# A nanobody on the helix and loop surface of a bacterial methylesterase

The binder, a nanobody, covered a largely nonpolar patch of helix and neighbouring loops on a bacterial protein-glutamate methylesterase. All structures and binding outcomes described here came from prediction, and none was measured.

Target sequence: MGEVLEKIGAATLRRLPVLIVQHMPPIFTAVFAEHMGSRVGLPSGEGKADEPLQPGRIYVAPGGRHMGLVAGPGREPVIRLDDGPPVNFCRPAVDVLFKDAAAIFGSATVSVILTGMGSDGTHGARALVDAGGPVLAQDEATSTVWGMPGSVAKAGLAQAVLPLPEIGPALRSLITGQPA

Starting nanobody: DVQLVESGGGLVQAGGSLRLSCAASGFTFSEDFMYWGRQAPGKGREWVSGIDLGLGLAAYASSVKGRFTISRDNAKNTLYLQMNNLKPEDTALYYCVKLDGSYYYYGDIDSPFYYWGQGTQVTVSS

The two are predicted to dock like this:
């Protein structure tokens, strides 16, 4: 995760909000958010209910809760937190975030599925692809576990399946419209 | 078999200190997350502290931050919890906990995918 964000770079990341679901134990998500922010030089924290999205800020799903998005009073995107049951045996789950991101941002999303066990993220990736948002997946050779990115790739939902070192540059290119 | 054996509990006066130990076996210690959980009388279980053994990151519940320190000795496969400035509300059965690496599930403290030790009692008198 941190390597990808570092290779995109803070200047590029300041153009948009960054939303992260990491399957981590719940007491770590705040520390993980602070660590990512320090590595990249951007403000970072766990998402808070009804918090408006700001460009150049990192939002990490709080452990033990689902993080999604909803249109706020001025139709601005805000964080939604949900205590519903696990999705794909996970809470937070990628599918919850990705489905809401597709509904709120449509083709303005850029997303990636990195190494992880299971298939969380595949249904959400389908929603993003259907809305015109590009989805990237980590390749088998660089994945510790090629479960989640493998599920997305095998479903034909990944615009590219890339080794980990190439993901940051590819995301940067998609965000900026410039060649990697 | 995964085995987690806690020790070091006892009776202590408020403001005192205790150091808990967890002897771990049956898995690759340095590649996991490990935690301390606790359960006070009549209360549900709660997370106290955790450590990402791969990244070396430690985290604490807000109620214990600044007073408790989690640490490890990888050569001895042992997890520690140093508890300082103890308060009566810290009275609980304290457990060493790990996630079973065969499962994908995080978040719920009562999940069957966490392996819990037998616990060690900490009692803090006022």
């Amino acid at each position: 995760m941190g390597e990808v964000l570092e290779k995109i770079g803070a200047a590029t990341l300041r153009r948009l909000p960054v939303l992260i679901v990491q399957h981590m134990p719940p007491i770590f998500t705040a520390v993980f958010a602070e660590h990512m922010g320090s590595r990249v030089g951007l403000p970072s924290g766990e998402g808070k209910a009804d918090e408006p999205l700001q460009p150049g800020r990192i939002y990490v799903a709080p452990g033990g809760r689902h993080m999604g998005l909803v249109a706020g009073p001025g139709r601005e995107p805000v964080i939604r937190l949900d205590d519903g049951p696990p999705v794909n045996f996970c809470r937070p789950a990628v599918d919850v975030l990705f489905k809401d991101a597709a509904a709120i941002f449509g083709s303005a999303t850029v997303s990636v599925i990195l190494t992880g066990m299971g298939s969380d993220g595949t249904h959400g990736a389908r929603a993003l692809v259907d809305a015109g948002g590009p989805v990237l997946a980590q390749d088998e050779a660089t994945s510790t576990v090629w479960g989640m990115p493998g599920s997305v790739a095998k479903a034909g939902l990944a615009q590219a399946v890339l080794p980990l070192p190439e993901i940051g540059p590819a995301l940067r290119s998609l965000i900026t419209g410039q060649p990697a | 078999d995964v085995q987690l054996v806690e020790s070091g509990g006892g009776l202590v006066q408020a403001g005192g200190s205790l150091r808990l130990s967890c002897a771990a076996s049956g898995f690759t210690f340095s590649e996991d997350f490990m935690y301390w959980g606790r359960q006070a009388p009549g209360k549900g279980r709660e997370w106290v502290s955790g450590i990402d053994l791969g990244l070396g990151l430690a985290a604490y519940a807000s109620s214990v931050k600044g007073r408790f320190t989690i640490s490890r000795d990888n050569a001895k496969n042992t997890l520690y919890l140093q508890m300082n400035n103890l308060k009566p509300e810290d009275t609980a059965l304290y457990y060493c906990v790990k996630l079973d690496g065969s499962y994908y599930y995080y978040g719920d403290i009562d999940s069957p995918f966490y392996y819990w030790g037998q616990g060690t009692q900490v009692t803090v008198s006022s």

Numbering runs sequentially along each chain, without an antibody scheme. At the start, the binder's Phe33 and Tyr35 in CDR1 lay against the target's Phe28, while Trp47 in the framework and Leu57 and Ala59 in CDR2 covered the target's Ile27 and Val31. CDR3 spread across the loops, where its Asp108 formed a salt bridge with the target's Arg91. Each trial changed the reference, meaning the best design so far.

## The aromatic side chains and their neighbours

The first trial put glutamine in place of Tyr35 and tryptophan in place of Tyr106, a pair predicted to be detrimental to binding. The tyrosines had together covered the target's His23, Met24, Pro25 and Phe28. The variant had no reliable placement, so neither added polarity nor added bulk could be singled out.

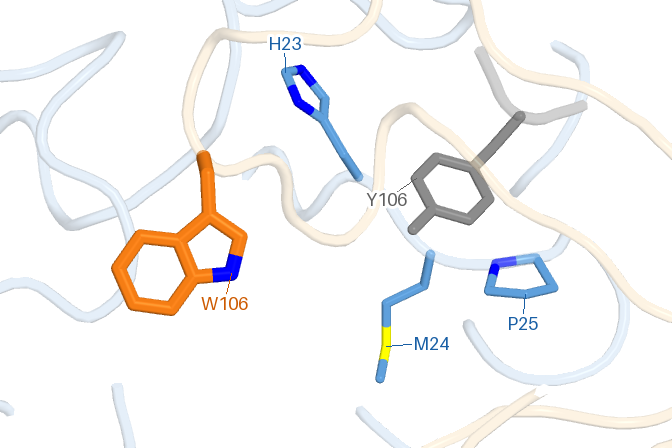
Tryptophan in place of Tyr106, laid onto the earlier design's pose by the target's His23, Met24 and Pro25, with the old side chain gray, the new orange and target residues blue. These views use one predicted model apiece and draw its polar contacts as dashes; only those that persist from model to model count as bonds in the text.

With phenylalanine in place of Tyr104 and serine in place of Gly107, both in CDR3, predicted affinity fell. Tyr104 had rested on the target's Met117, and Gly107 had grazed Arg91. Although chemically modest, the changes left the binding geometry uncertain and the loss unexplained.

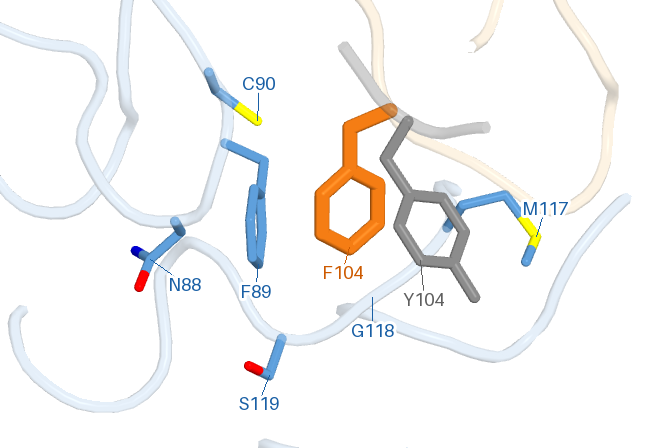
Phenylalanine in place of Tyr104, near the target's Phe89, Met117 and Gly118.

Glutamate in place of Gly50, with proline in place of Tyr104, was harmful in the model, and no dependable complex emerged. Gly50 in CDR2 had lain just beside the target's Ile27 and Phe28, an unpromising place for a charge. Proline may also have constrained CDR3.

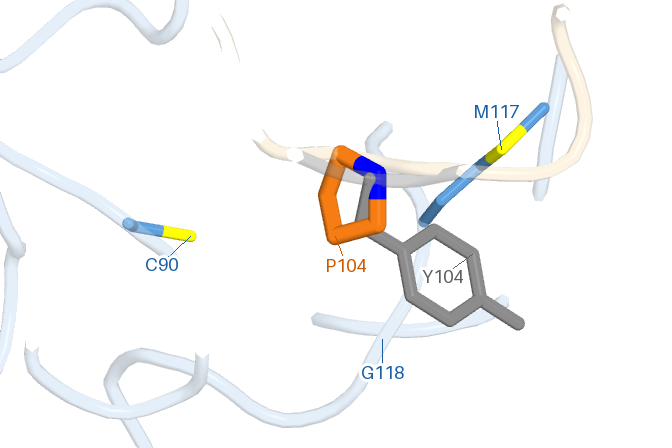
Proline in place of Tyr104, near the target's Cys90, Met117 and Gly118.

For predicted binding, methionine in place of Ala58 and alanine in place of Tyr105 were about neutral, and the reference stood. Position 58 still only brushed the target's Val31. Ala105 kept the contact with Phe89 but lost Cys90, suggesting that the ring was dispensable in this setting.

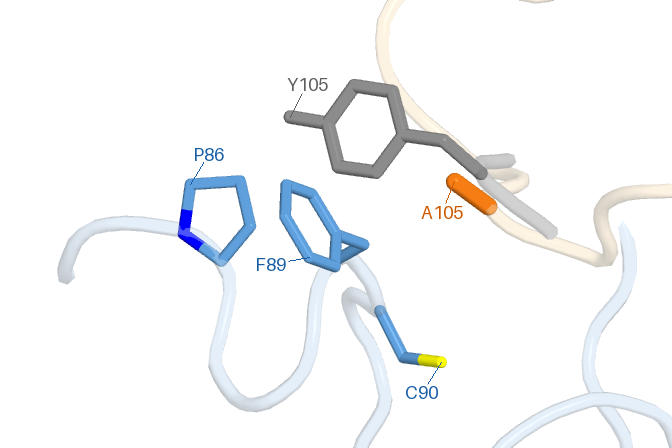
Alanine in place of Tyr105, with the target's Pro86, Phe89 and Cys90.

Tryptophan in place of both Tyr35 and Ile51 lowered the expected affinity. Tyr35 had packed against the target's Pro25 and Phe28, which Ile51 scarcely reached. Two large rings may have crowded this region, but the variant could not be placed with confidence.

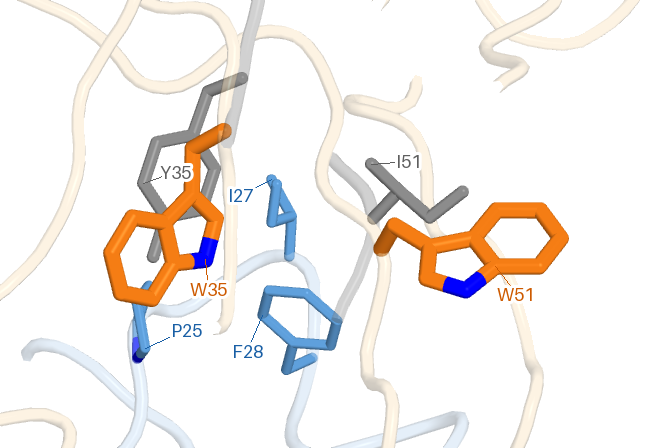
Tryptophans in place of Tyr35 and Ile51, near the target's Pro25, Ile27 and Phe28.

Tyrosine in place of Phe33, with glutamate in place of Tyr35, was predicted to harm binding and again gave no trustworthy complex. Both original rings had met the target's Phe28, and a carboxylate would probably be costly to bury there.

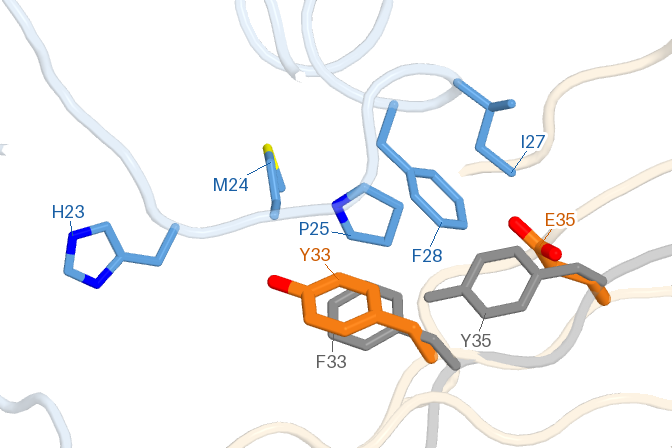
Tyrosine in place of Phe33 and glutamate in place of Tyr35, near the target's Met24, Pro25 and Phe28.

Isoleucine in place of Tyr35 and histidine in place of Tyr106 were beneficial for modelled binding, and both entered the reference. Ile35 retained the target's Pro25 and Phe28 with a compact, nonpolar side chain. His106 moved to Pro86 and Phe89, while the binder's Tyr105 took over His23 and Met24. Either change could have supplied the gain.

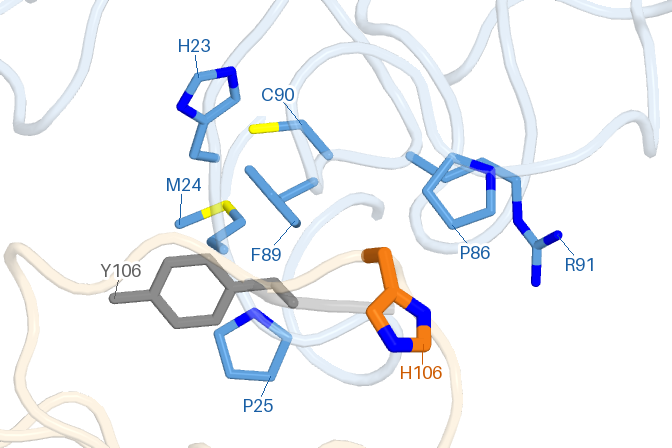
Histidine in place of Tyr106, with the target's His23, Met24, Pro86 and Phe89.

## Around the target's Phe28

With aspartate in place of Phe33 and tryptophan in place of Leu57, computed affinity dropped. Trp57 extended from the target's His35 to Val31 and Phe32 and formed a hydrogen bond with His35. Asp33, however, kept only Phe28, giving up Met24 and Pro25. Losing that nonpolar cover plausibly outweighed the new contacts.

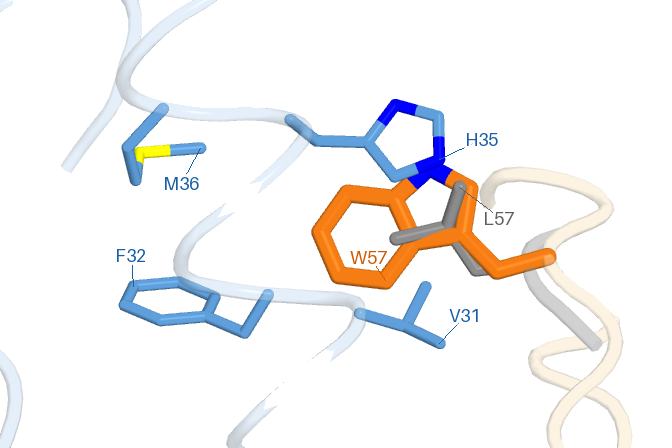
Tryptophan in place of Leu57, with the target's Val31, Phe32 and His35.

Alanine in place of Gly50 and aspartate in place of His106 were harmful to predicted binding. Ala50 reached the target's Phe28, but Asp106 made only glancing contact with Pro86 and Phe89. The salt bridge from the binder's Asp108 to Arg91 also disappeared, perhaps disturbed by a second acid nearby.

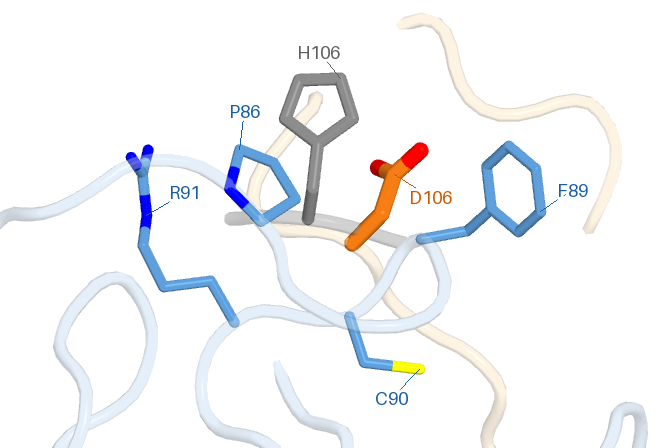
Aspartate in place of His106, near the target's Pro86, Phe89 and Arg91.

Tyrosine in place of Phe33, paired now with serine in place of Tyr103, was predicted to be beneficial, and this became the reference. Tyr33 preserved the packing on the target's Met24, Pro25 and Phe28, and position 103 remained peripheral. The binder's Asp52 gained contact with Phe28, and Tyr105 formed a backbone-to-backbone hydrogen bond with Arg91. This tolerance of Tyr33 cast suspicion on Glu35 in the earlier pairing.

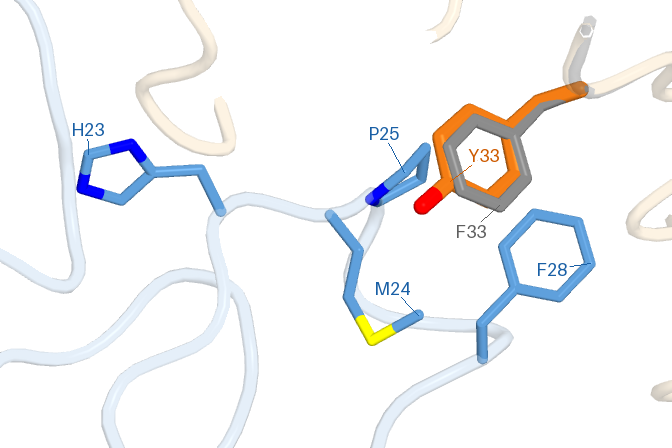
Tyrosine in place of Phe33, with the target's Met24, Pro25 and Phe28.

With alanine in place of the binder's Asp32 and methionine in place of Ile51, predicted affinity fell sharply. Position 32 had no stable target contact before or after, and position 51 only skimmed Phe28. Yet Tyr33 lost the target's Pro25, Asp52 lost Phe28 and Tyr104 lost Gly118, suggesting an indirect effect on loop shape.

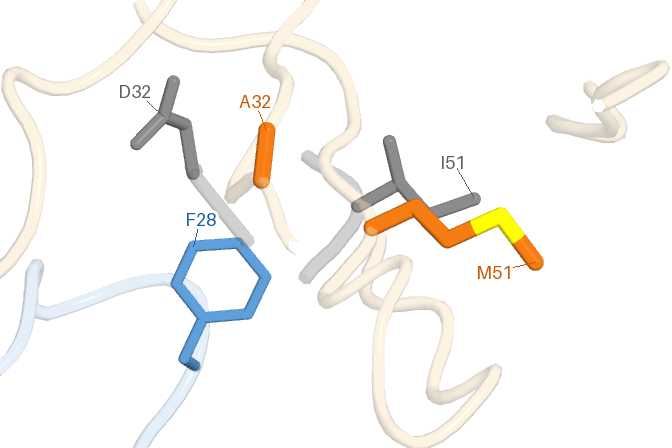
Methionine in place of Ile51 and alanine in place of Asp32, with the target's Phe28.

## CDR3, its CDR2 neighbours and the target's loops

Methionine in place of Ile51, this time with valine in place of Gly107, was harmful in the prediction. Like the residues they replaced, both touched the target only lightly. The binder's Tyr104 traded Phe89 and Gly118 for His23, while Tyr105 traded Met24 for Phe89 and Cys90. These exchanges did not clearly explain the loss.

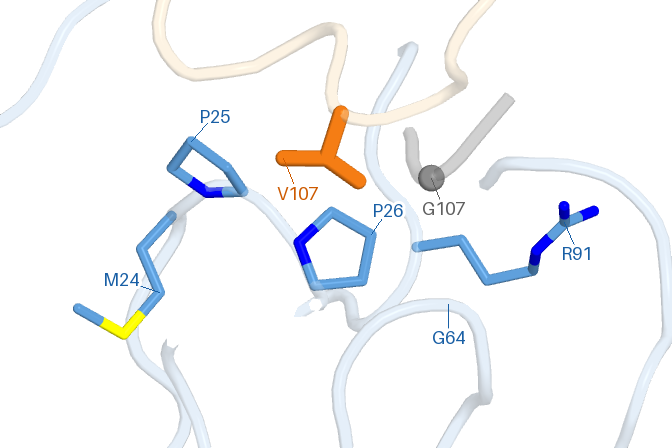
Valine in place of Gly107, near the target's Pro25, Pro26 and Arg91.

For expected binding, isoleucine in place of Asp52 and threonine in place of Leu99 were roughly neutral, and neither was kept. Ile52 met the target's Phe28 as aspartate had. Thr99 largely withdrew from Pro25, but the binder's Tyr114 gained contact there, possibly compensating.

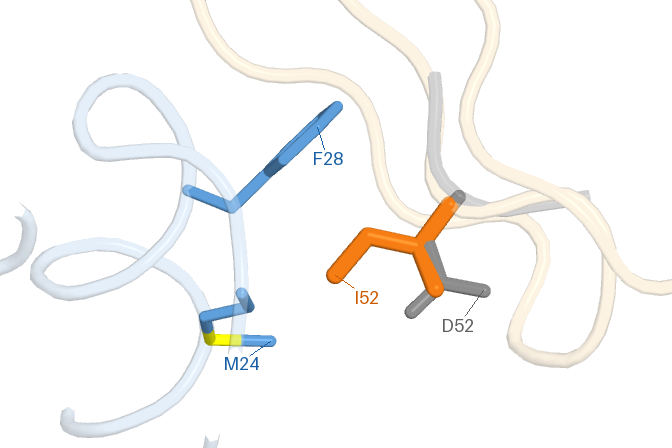
Isoleucine in place of Asp52, with the target's Met24 and Phe28.

Phenylalanine in place of Ser103 and glutamine in place of Asp108 reduced the computed affinity. The new ring merely brushed the target's His23. Uncharged Gln108 could not maintain the salt bridge with Arg91, a likely cost, and the binder's His106 lost contact with Cys90.

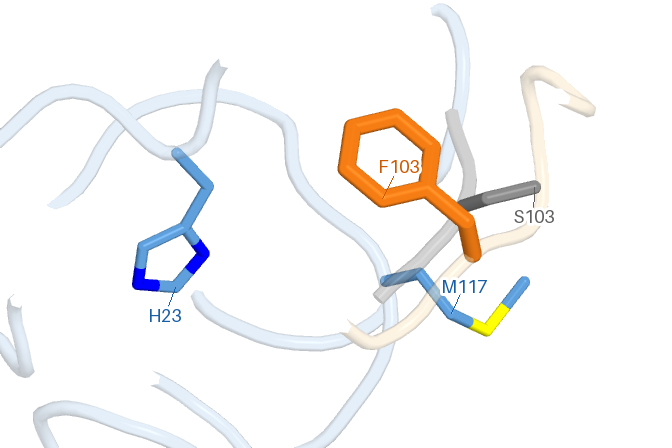
Phenylalanine in place of Ser103, near the target's His23 and Met117.

Glutamate in place of Leu99, with phenylalanine in place of Tyr105, was predicted to harm binding. Glu99 brought a charge near the target's Pro25 while giving up leucine's packing. Phe105 settled on Phe89, losing Met24, Pro25 and the backbone hydrogen bond to Arg91. Either could have contributed.

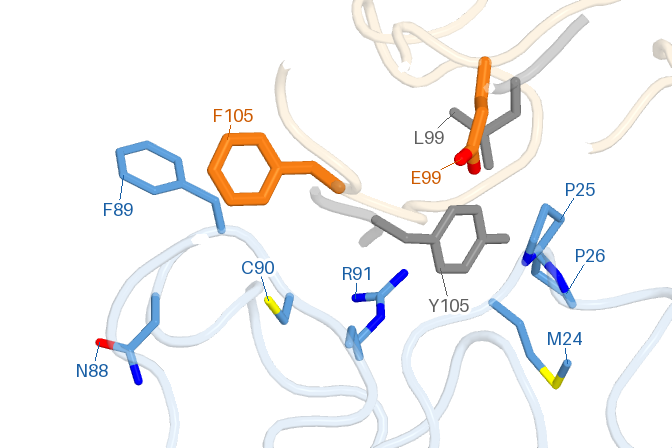
Phenylalanine in place of Tyr105 and glutamate in place of Leu99, with the target's Pro25, Phe89 and Arg91.

Serine in place of Tyr104 and valine in place of Gly107 were beneficial for modelled binding, and both were carried forward. Ser104 exchanged packing on the target's Phe89, Met117 and Gly118 for a hydrogen bond to the backbone of His23. Tyr105 moved onto Phe89, Cys90 and Met117, surrendering its bond to Arg91. Val107 now packed against Met24 and Pro25, which it had not done alongside Tyr104, so the smaller serine may have let the loop resettle.

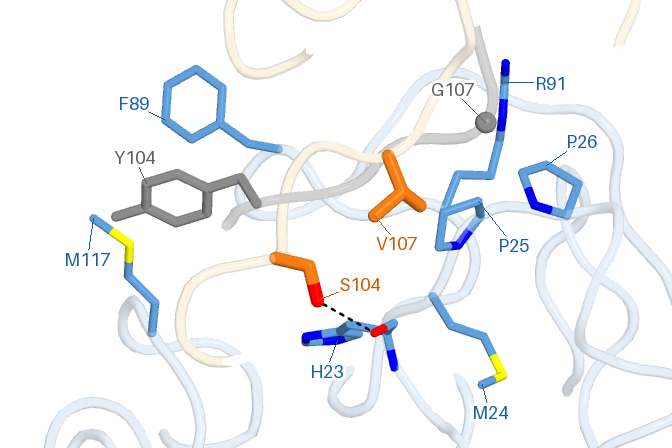
Serine in place of Tyr104 and valine in place of Gly107, with the target's His23, Met24 and Pro25.

With serine in place of Leu99 and valine in place of Ser103, predicted affinity declined. Ser99 lost the target's Pro25, and Val103 loosened the contact with Met117. The binder's Val107 also left Met24 and Pro25. Ser104 gained a hydrogen bond to the backbone of Met117, apparently too little to replace the lost packing.

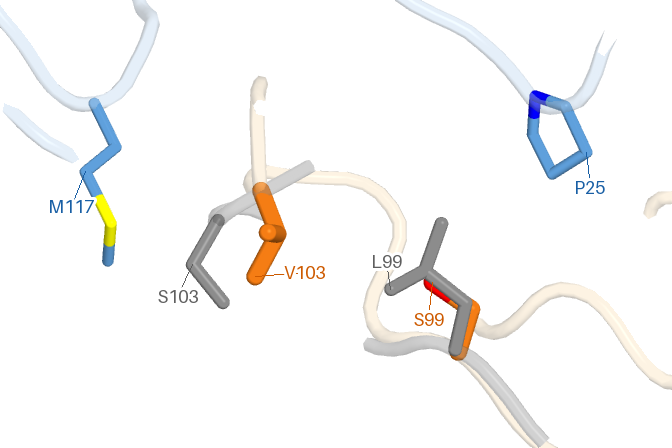
Valine in place of Ser103 and serine in place of Leu99, near the target's Pro25 and Met117.

## What the target wants

The best design carried Tyr33, Ile35, Ser103, Ser104, His106 and Val107. It was predicted to bind far better than the starting nanobody, through a confidently modelled interface.

Its sequence: DVQLVESGGGLVQAGGSLRLSCAASGFTFSEDYMIWGRQAPGKGREWVSGIDLGLGLAAYASSVKGRFTISRDNAKNTLYLQMNNLKPEDTALYYCVKLDGSSSYHVDIDSPFYYWGQGTQVTVSS

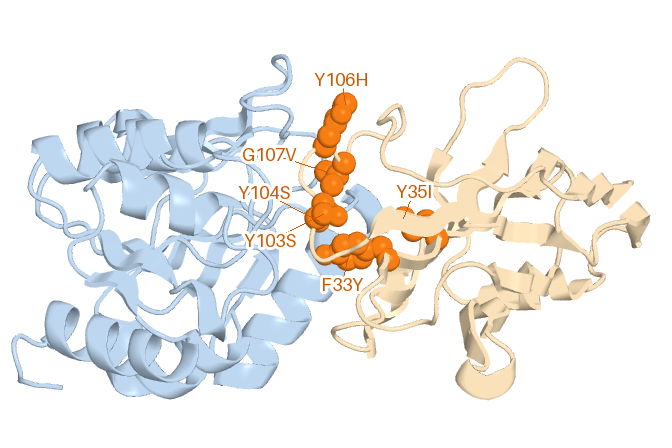
The whole complex, with the target pale blue, the binder pale orange and side chains that differ from the start as orange spheres.

The predictions favored nonpolar cover over the target's Met24, Pro25 and Phe28: an aromatic ring at binder position 33, compact isoleucine at 35, leucine at 99 and valine at 107 when accompanied by serine at 104. The binder's Trp47, Leu55, Leu57 and Ala59 covered the helical surface. Over the loops, the favored arrangement had small serines at 103 and 104, Tyr105 and His106 against the target's Phe89, and an acid at 108 for Arg91.

The predictions disfavored variants with acids at binder positions 33, 35, 50, 99 or 106, tryptophan at 35 or 106, or replacements for Ile51. The pair that removed Asp32 fared especially poorly despite little direct contact. Because every change had a partner, these preferences apply most securely to the combinations tried.